# Mutating an antibody Fv against an AlpA family phage regulatory protein

The target is the AlpA family phage regulatory protein from Polymorphobacter glacialis: MNTAFDEGPRIYRAGQLYNVVGLKRNAIEQRMQQNDFPKPIILGPRSKGWLVHEVHSWLLERKAQRDATGQGHNPCPRPKARAG

The starting Fv, with its heavy chain (HC) and light chain (LC) each numbered sequentially: VH: EVQLVESGAEVKKPGASVKVSCKASGYTFTLYFIHWVRQAPGQRLEWMGWITGGLGIIKYSQKFQDRVTITRDTSASTAYMELSSLRSEDTAIYYCARLMYILYLDSTFTVTLALDYWGQGTLVTVSS VL: QSALTQPASVSGSPGQSITISCTGTSSDIGKYNSVSWFQQHPGKAPKLMLYDVSKRASGVSSRFSGSKSGNTASLTISGLQAEDEADYYCSSSGDGLRLVFGGGTKLTVL

Predicted structure:
């Protein structure tokens, strides 16, 4: 059987990220400036990615906020299905 | 080397309150929920509630919602559980535990949830 | 909060296999695959053994396996050893990220 780890990718690149969280580039950048979204890691001189675990934690916090109060601080975007 | 270290045992009288701390180390505190679970002598594990590490969102079990307060301090990587109006039946070991999760991006938004690391437990004894 | 049903005790001899059941409802075990099993030795905190019905936690022996059918999850321990003697608890997710626990099963290794 599977390990405790998700067997999918460990890193989202920008194109994948926008589809997963349902936010456009500018919205994500604004949230990062306000410490309201995980910051990327640097993969190279012009290459960055986001740790999948951190993005999923952010999504789960939004779900928790909605489930606890009936509606979140901001509507949480629905994650899109993808191969892991 | 994830660790959750709880505060020491407490002896309380009926009607008093107790606050148990749970200091986390070895991981990024704001990325995980902390659950509180108690176990009375010879009894089952009983879920009390959770708090999210990031936003501090809280969910209480219906049984405890009128008497329990769960908080956290991100700068100290510590969660707290306070139980008020103590009764003799509140005598129990109080555990904190970290919620491990895996999010599957399918049409159902499936989430793995498991309490993967536990504190050592805090015995609270309520007696006259 | 509802409770999951486990047998109060189970026993086996070293080398044997045993199975512990955990029965819930269509609102927990029947609905979610977030079934966990915990081992608890006397005086110790619970230790996660299995999650998601059948996945082993890090460092847990392959002698521990799990399955689910309908509203019932099962923990199977093969090749019983003296150190397996402990209390075993199941848990399942409920709505709103709540948790539901079983009453526990005392495993005795004779």
């Amino acid at each position: 059987m599977n390990t405790a780890f998700d067997e999918g990718p460990r890193i989202y690149r920008a194109g994948q990220l926008y589809n997963v969280v349902g936010l456009k580039r500018n919205a994500i950048e604004q949230r990062m400036q306000q410490n309201d979204f995980p910051k990327p890691i640097i993969l190279g001189p012009r290459s960055k990615g986001w740790l999948v675990h951190e993005v999923h934690s952010w999504l789960l916090e939004r779900k928790a906020q909605r489930d606890a109060t009936g509606q979140g601080h901001n509507p949480c975007p629905r994650p899109k299905a993808r191969a892991g | 080397e994830v660790q959750l270290v709880e505060s020491g045992a407490e002896v309380k009288k009926p009607g008093a309150s107790v606050k148990v701390s749970c200091k986390a180390s070895g991981y990024t505190f704001t990325l995980y929920f902390i659950h509180w679970v108690r176990q009375a002598p010879g009894q089952r594990l009983e879920w009390m509630g959770w708090i999210t590490g990031g936003l501090g969102i809280i969910k209480y079990s219906q049984k405890f919602q009128d008497r329990v307060t769960i908080t956290r301090d991100t700068s100290a990587s510590t969660a707290y559980m306070e139980l008020s109006s103590l009764r003799s039946e509140d005598t129990a070991i109080y555990y904190c535990a970290r919620l491990m999760y895996i999010l599957y991006l399918d049409s159902t938004f499936t989430v793995t949830l498991a309490l993967d690391y536990w504190g050592q437990g805090t015995l609270v004894t309520v007696s006259s | 909060q509802s409770a999951l049903t486990q047998p109060a005790s189970v026993s086996g001899s070293p080398g044997q296999s045993i199975t512990i059941s955990c029965t819930g409802t269509s609102s927990d075990i029947g609905k979610y695959n977030s079934v966990s099993w915990f081992q608890q030795h006397p005086g110790k905190a619970p230790k996660l053994m299995l999650y998601d019905v059948s996945k082993r936690a890090s460092g847990v022996s392959s002698r521990f396996s799990g399955s689910k059918s309908g509203n019932t999850a099962s923990l199977t321990i093969s090749g019983l050893q003296a150190e397996d003697e402990a209390d075993y608890y199941c848990s399942s997710s409920g709505d709103g990220l709540r948790l539901v626990f079983g009453g526990g099963t005392k495993l005795t290794v004779l």

All structures and binding outcomes here are computed predictions, not measurements.

Trial 1. Mutating L to M at LC position 97 is predicted to stabilize the complex, and the change is kept. In CDR-L3, the leucine only grazes target L60 and K63, whereas methionine lies against target K63 and A64. Its longer, flexible side chain probably reaches the helix more easily. The Fv shifts, and HC F109 loses contact with target K63.

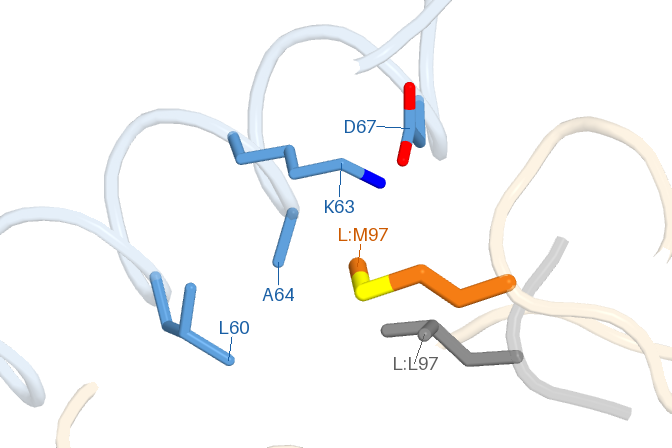
LC L97 to M beside target L60, K63, A64 and D67, with the old side chain gray, the new one orange and target residues blue. Dashes in these pictures mark polar contacts in a single prediction; a bond that most other predictions lack is treated as absent in the text.

Trial 2. L to K at HC position 55, with Y to F at HC position 101, ranks better, and both carry forward. In CDR-H2, the lysine keeps the backbone hydrogen bond to target E61 and adds a salt bridge to target D36, despite the nearby positive charge of target R62. In CDR-H3, phenylalanine gives up hydrogen bonds to target N2 and H53 but still covers H53, H56, S57 and L60. Either mutation could account for the gain.

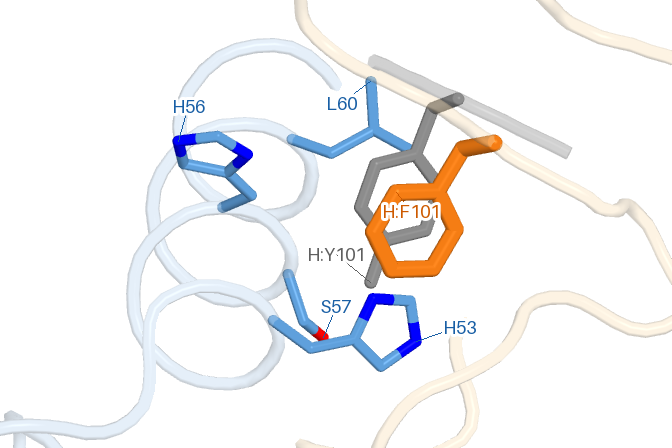
HC Y101 to F, with target H53, H56, S57 and L60.

Trial 3. The predicted effect of Y to D at HC position 32, with R to S at LC position 98, is strongly negative. The CDR-H1 aspartate still hydrogen-bonds to target H53, but the ring's packing against that histidine is gone. Neither residue at LC 98 makes a lasting target contact, so losing the tyrosine is the likelier cause.

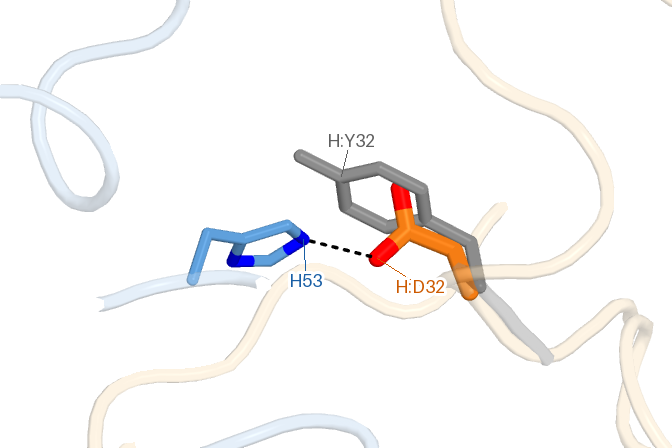
HC Y32 to D near target H53, with the old binder superposed on the new pose.

Trial 4. D to E at LC position 95 and R to A at LC position 98 leave the ranking essentially unchanged, and neither is kept. These CDR-L3 positions have no persistent contact with the target before or after, which may be why even removing a charge matters little.

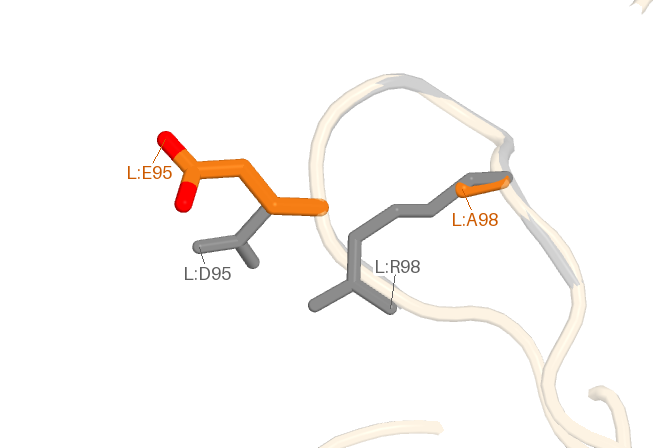
LC D95 to E and R98 to A, with the old binder superposed on the new pose and no target residue near enough to draw.

Trial 5. Reverting F to Y at HC position 101, alongside S to N at LC position 27, ranks worse than the best design so far. In this shifted pose the tyrosine touches target H56, S57 and L60 but misses H53, and HC I57 leaves target E61. LC 27, in CDR-L1, stays off the interface, so I suspect the restored hydroxyl fits less well here.

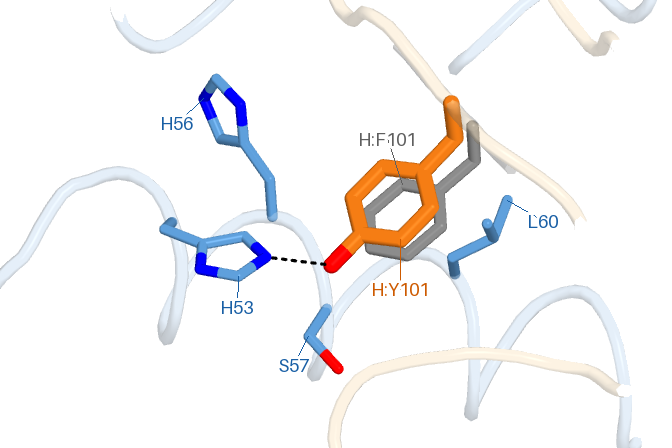
HC F101 to Y, with target H53, H56, S57 and L60.

Trial 6. Y to D at HC position 32, now with I to L at HC position 57, is predicted to destabilize the complex severely. Beforehand, the tyrosine engages target H53 and the CDR-H2 isoleucine rests on target E61, A64 and Q65. The variant cannot be placed reliably, so its contacts are unknown, but a second large drop with HC D32 casts suspicion on that substitution.

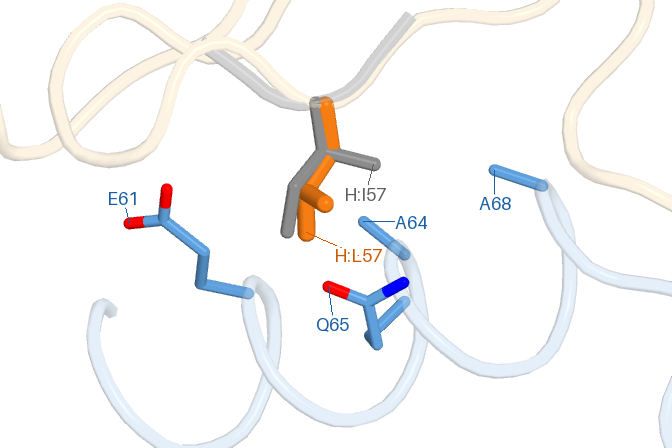
HC I57 to L, overlaid on the earlier pose, with target E61, A64, Q65 and A68.

Trial 7. Two CDR-H1 mutations, Y to V at HC position 32 and F to H at HC position 33, together rank far worse. The original rings cover target H53 and target L60 and A64, respectively. The new pose is too uncertain to read, although a shorter valine and a more polar histidine would plausibly cover that surface poorly.

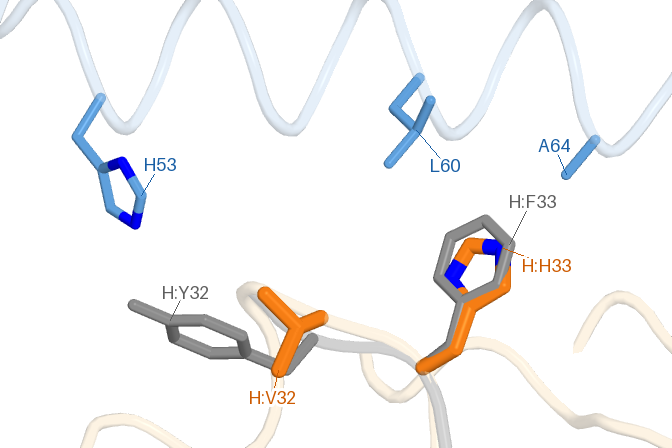
HC Y32 to V and F33 to H, overlaid on the earlier pose, with target H53, L60 and A64.

Trial 8. On its own, L to K at HC position 113 has a large negative predicted effect. This CDR-H3 leucine only brushes target L60, and the variant has no trustworthy pose, so contacts do not explain the drop. Perhaps the leucine supports the loop in surroundings that tolerate charge badly.

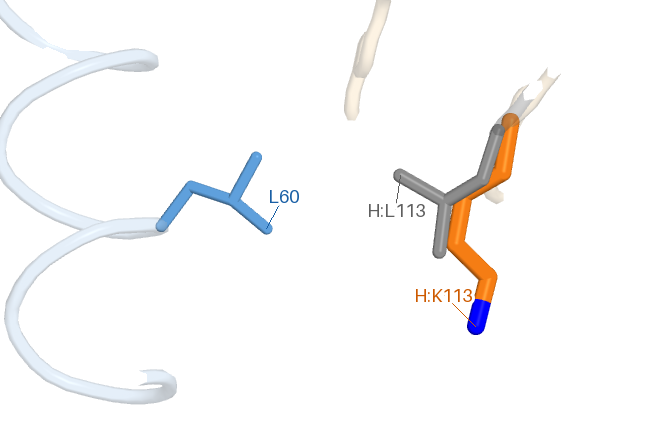
HC L113 to K, overlaid on the earlier pose, with target L60.

Trial 9. With G to R at HC position 54 and G to A at LC position 96, the predicted effect is positive, and this becomes the best design so far. Where the CDR-H2 glycine hardly reaches target E61, arginine forms salt bridges with target D36 and E61 and a hydrogen bond to the backbone of target N35. The CDR-L3 alanine turns a glancing contact with target D67 into packing. Together these gains apparently outweigh the contacts HC T52 loses with target E61.

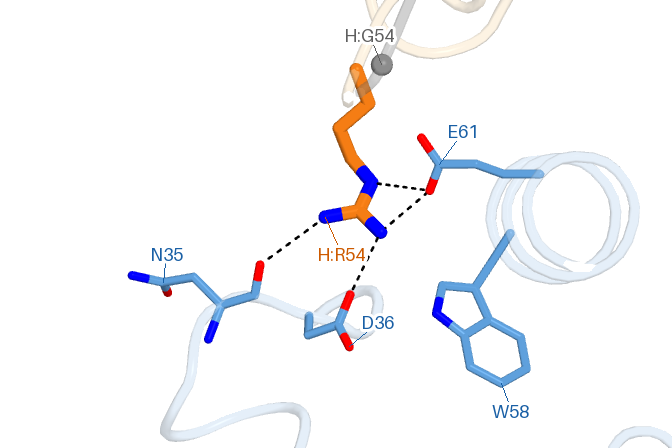
HC G54 to R, with target N35, D36, W58 and E61.

Trial 10. L to Q at HC position 103, combined with A to Y at LC position 96, ranks worse. The tyrosine extends beyond target D67 to G70 and Q71. In CDR-H3, however, glutamine keeps target H56 but loses L59, and HC L105 comes off target V20. The lost hydrophobic packing may be worth more than the added contacts.

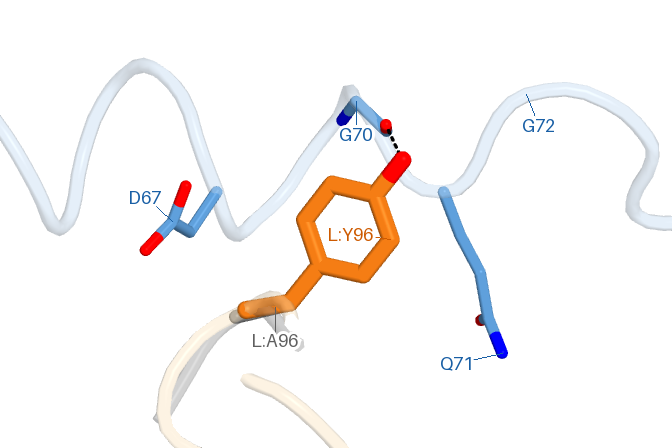
LC A96 to Y near target D67, G70, Q71 and G72, with the old binder superposed on the new pose.

Trial 11. Changing M to N at LC position 97 and R to H at LC position 98 is predicted to destabilize the complex. Methionine by now spans target L60, K63 and A64, whereas the short, polar asparagine only skims target D67. LC 98 loses just a marginal contact with target Q71, so the methionine is probably the greater loss. Hydrogen bonds from HC R54 and K59 to the target backbone also disappear.

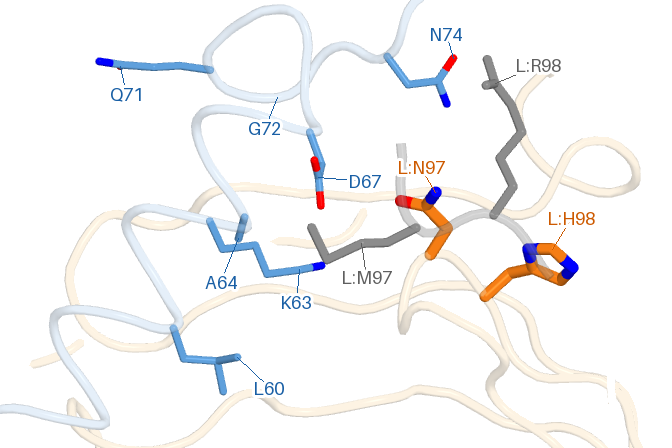
LC M97 to N and R98 to H, with target residues including L60, K63, A64, D67 and Q71.

Trial 12. F to T at HC position 101 has a negative predicted effect. Threonine retains target H53, S57 and L60 but misses H56. HC V111 gains contact with target L60 as HC L113 and LC M97 lose it. This single mutation suggests that the breadth of the ring matters.

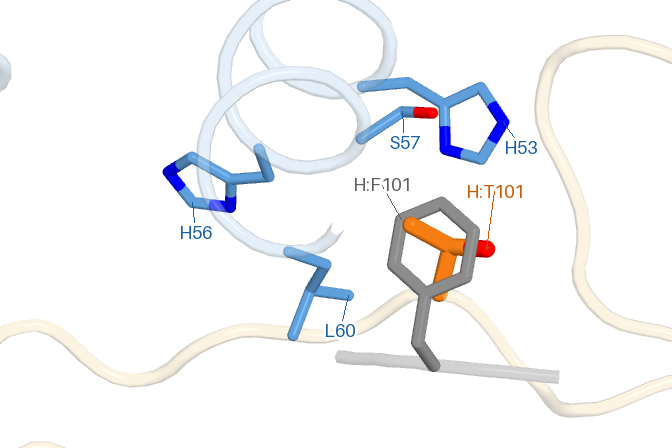
HC F101 to T, with target H53, H56, S57 and L60.

Trial 13. The design ranks far worse with F to E at HC position 101 and L to F at HC position 103. Glutamate hydrogen-bonds to the backbone of target S57 but abandons H53, H56 and L60. HC F103 touches target H56 and L59 just as leucine does, so the charged side chain at HC 101 is the more likely culprit.

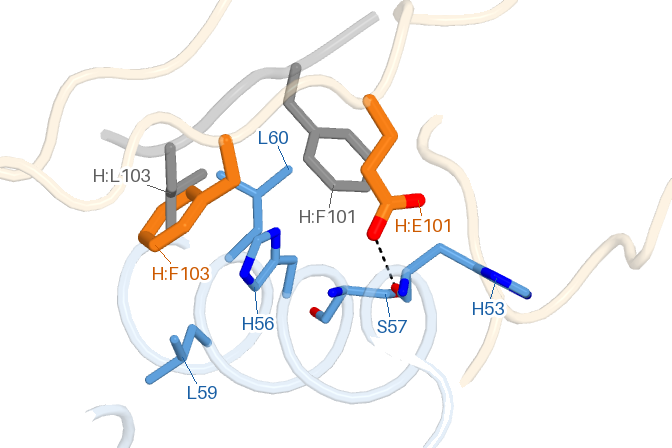
HC F101 to E and L103 to F, with target H53, H56, S57, L59 and L60.

Trial 14. F to T at HC position 101, paired with L to I at HC position 113, is predicted to destabilize the complex. Threonine again misses target H56, and isoleucine lacks the packing that leucine now makes with target L60. Since threonine alone already ranks worse, the isoleucine's share is unclear.

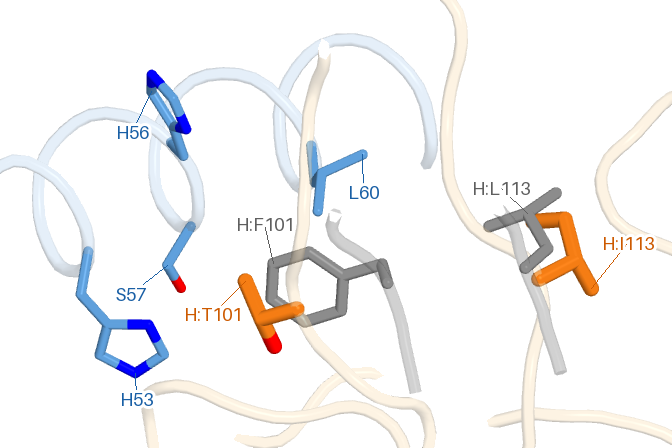
HC F101 to T and L113 to I, with target H53, H56, S57 and L60.

Trial 15. For I to F at HC position 57 and L to I at HC position 103, the predicted effect is about neutral, and the best design so far stands. Phenylalanine keeps target E61, A64 and Q65 and adds A68 and Q71, while HC I103 holds target H56 but loses L59. A gain and a loss may cancel, or both may be small.

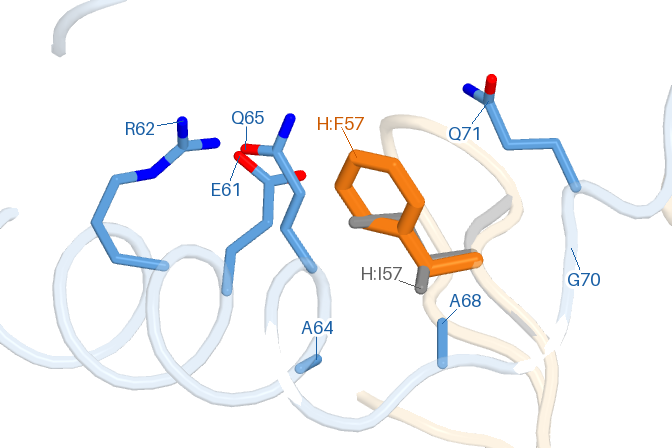
HC I57 to F near target E61, A64, Q65, A68 and Q71, with the old binder superposed on the new pose.

Trial 16. F to Q at HC position 101 ranks far worse. Of the ring's contacts with target H53, H56, S57 and L60, glutamine keeps only L60. Even without a charge, a flexible polar side chain seems a poor substitute for a flat, nonpolar face against this helix.

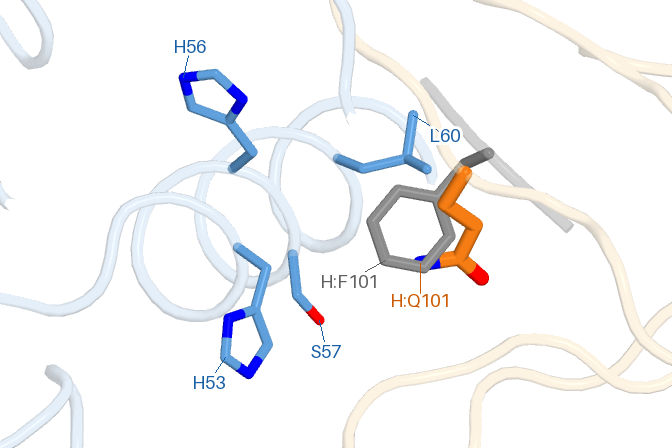
HC F101 to Q, with target H53, H56, S57 and L60.

Trial 17. Mutating L to G at HC position 113 is predicted to destabilize the complex greatly. Glycine loses the contact with target L60, and as the Fv shifts, LC M97 comes away from target K63 and A64. Taken with the lysine result, this suggests that nonpolar bulk here helps position the surrounding loops.

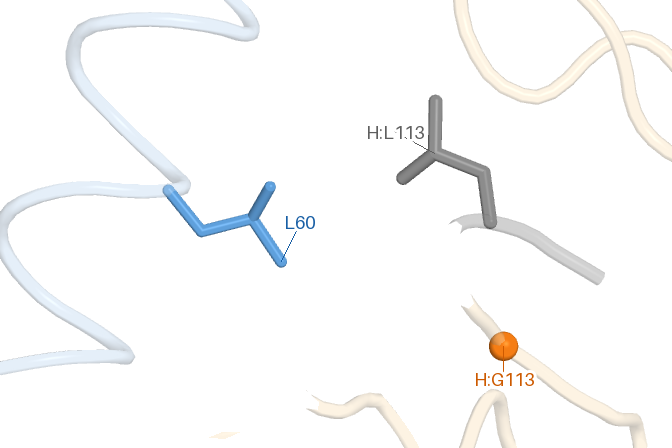
HC L113 to G, with target L60.

The best design overall comes from trial 9 and carries HC R54, K55 and F101 with LC A96 and M97. It ranks far better than the start, and its interface is predicted with confidence.

Its sequence: VH: EVQLVESGAEVKKPGASVKVSCKASGYTFTLYFIHWVRQAPGQRLEWMGWITGRKGIIKYSQKFQDRVTITRDTSASTAYMELSSLRSEDTAIYYCARLMFILYLDSTFTVTLALDYWGQGTLVTVSS VL: QSALTQPASVSGSPGQSITISCTGTSSDIGKYNSVSWFQQHPGKAPKLMLYDVSKRASGVSSRFSGSKSGNTASLTISGLQAEDEADYYCSSSGDAMRLVFGGGTKLTVL

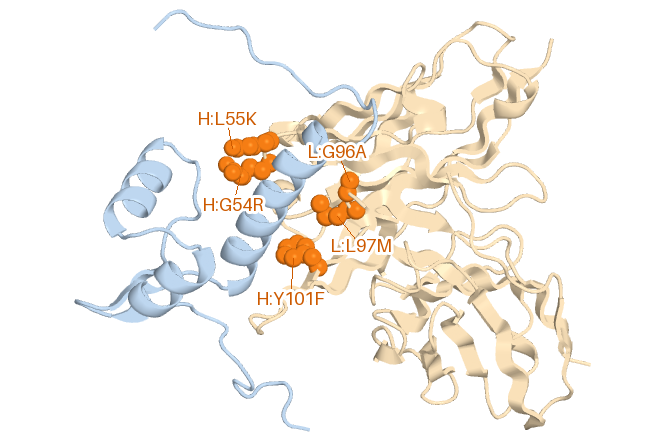
The whole final complex, with the target pale blue, the binder pale orange and side chains that differ from the start as orange spheres.

For this target, the predictions favor a binder that covers the helix from H53 to A68 with aromatic and nonpolar side chains. Phenylalanine is preferred at HC 101, across target H53, H56, S57 and L60. So are leucine at HC 113, on target L60, and methionine at LC 97, on target L60, K63 and A64. Paired mutations suggest, less directly, keeping the rings at HC 32 and 33 and a nonpolar residue at HC 103. They also point to long, positive side chains at HC 54 and 55, facing target D36 and E61, and to alanine at LC 96 against target D67.

The predictions disfavor small or polar replacements at HC 101, lysine or glycine at HC 113, and probably the loss of the ring at HC 32. Extra contacts toward target Q71 bring no net predicted gain in the combinations tried.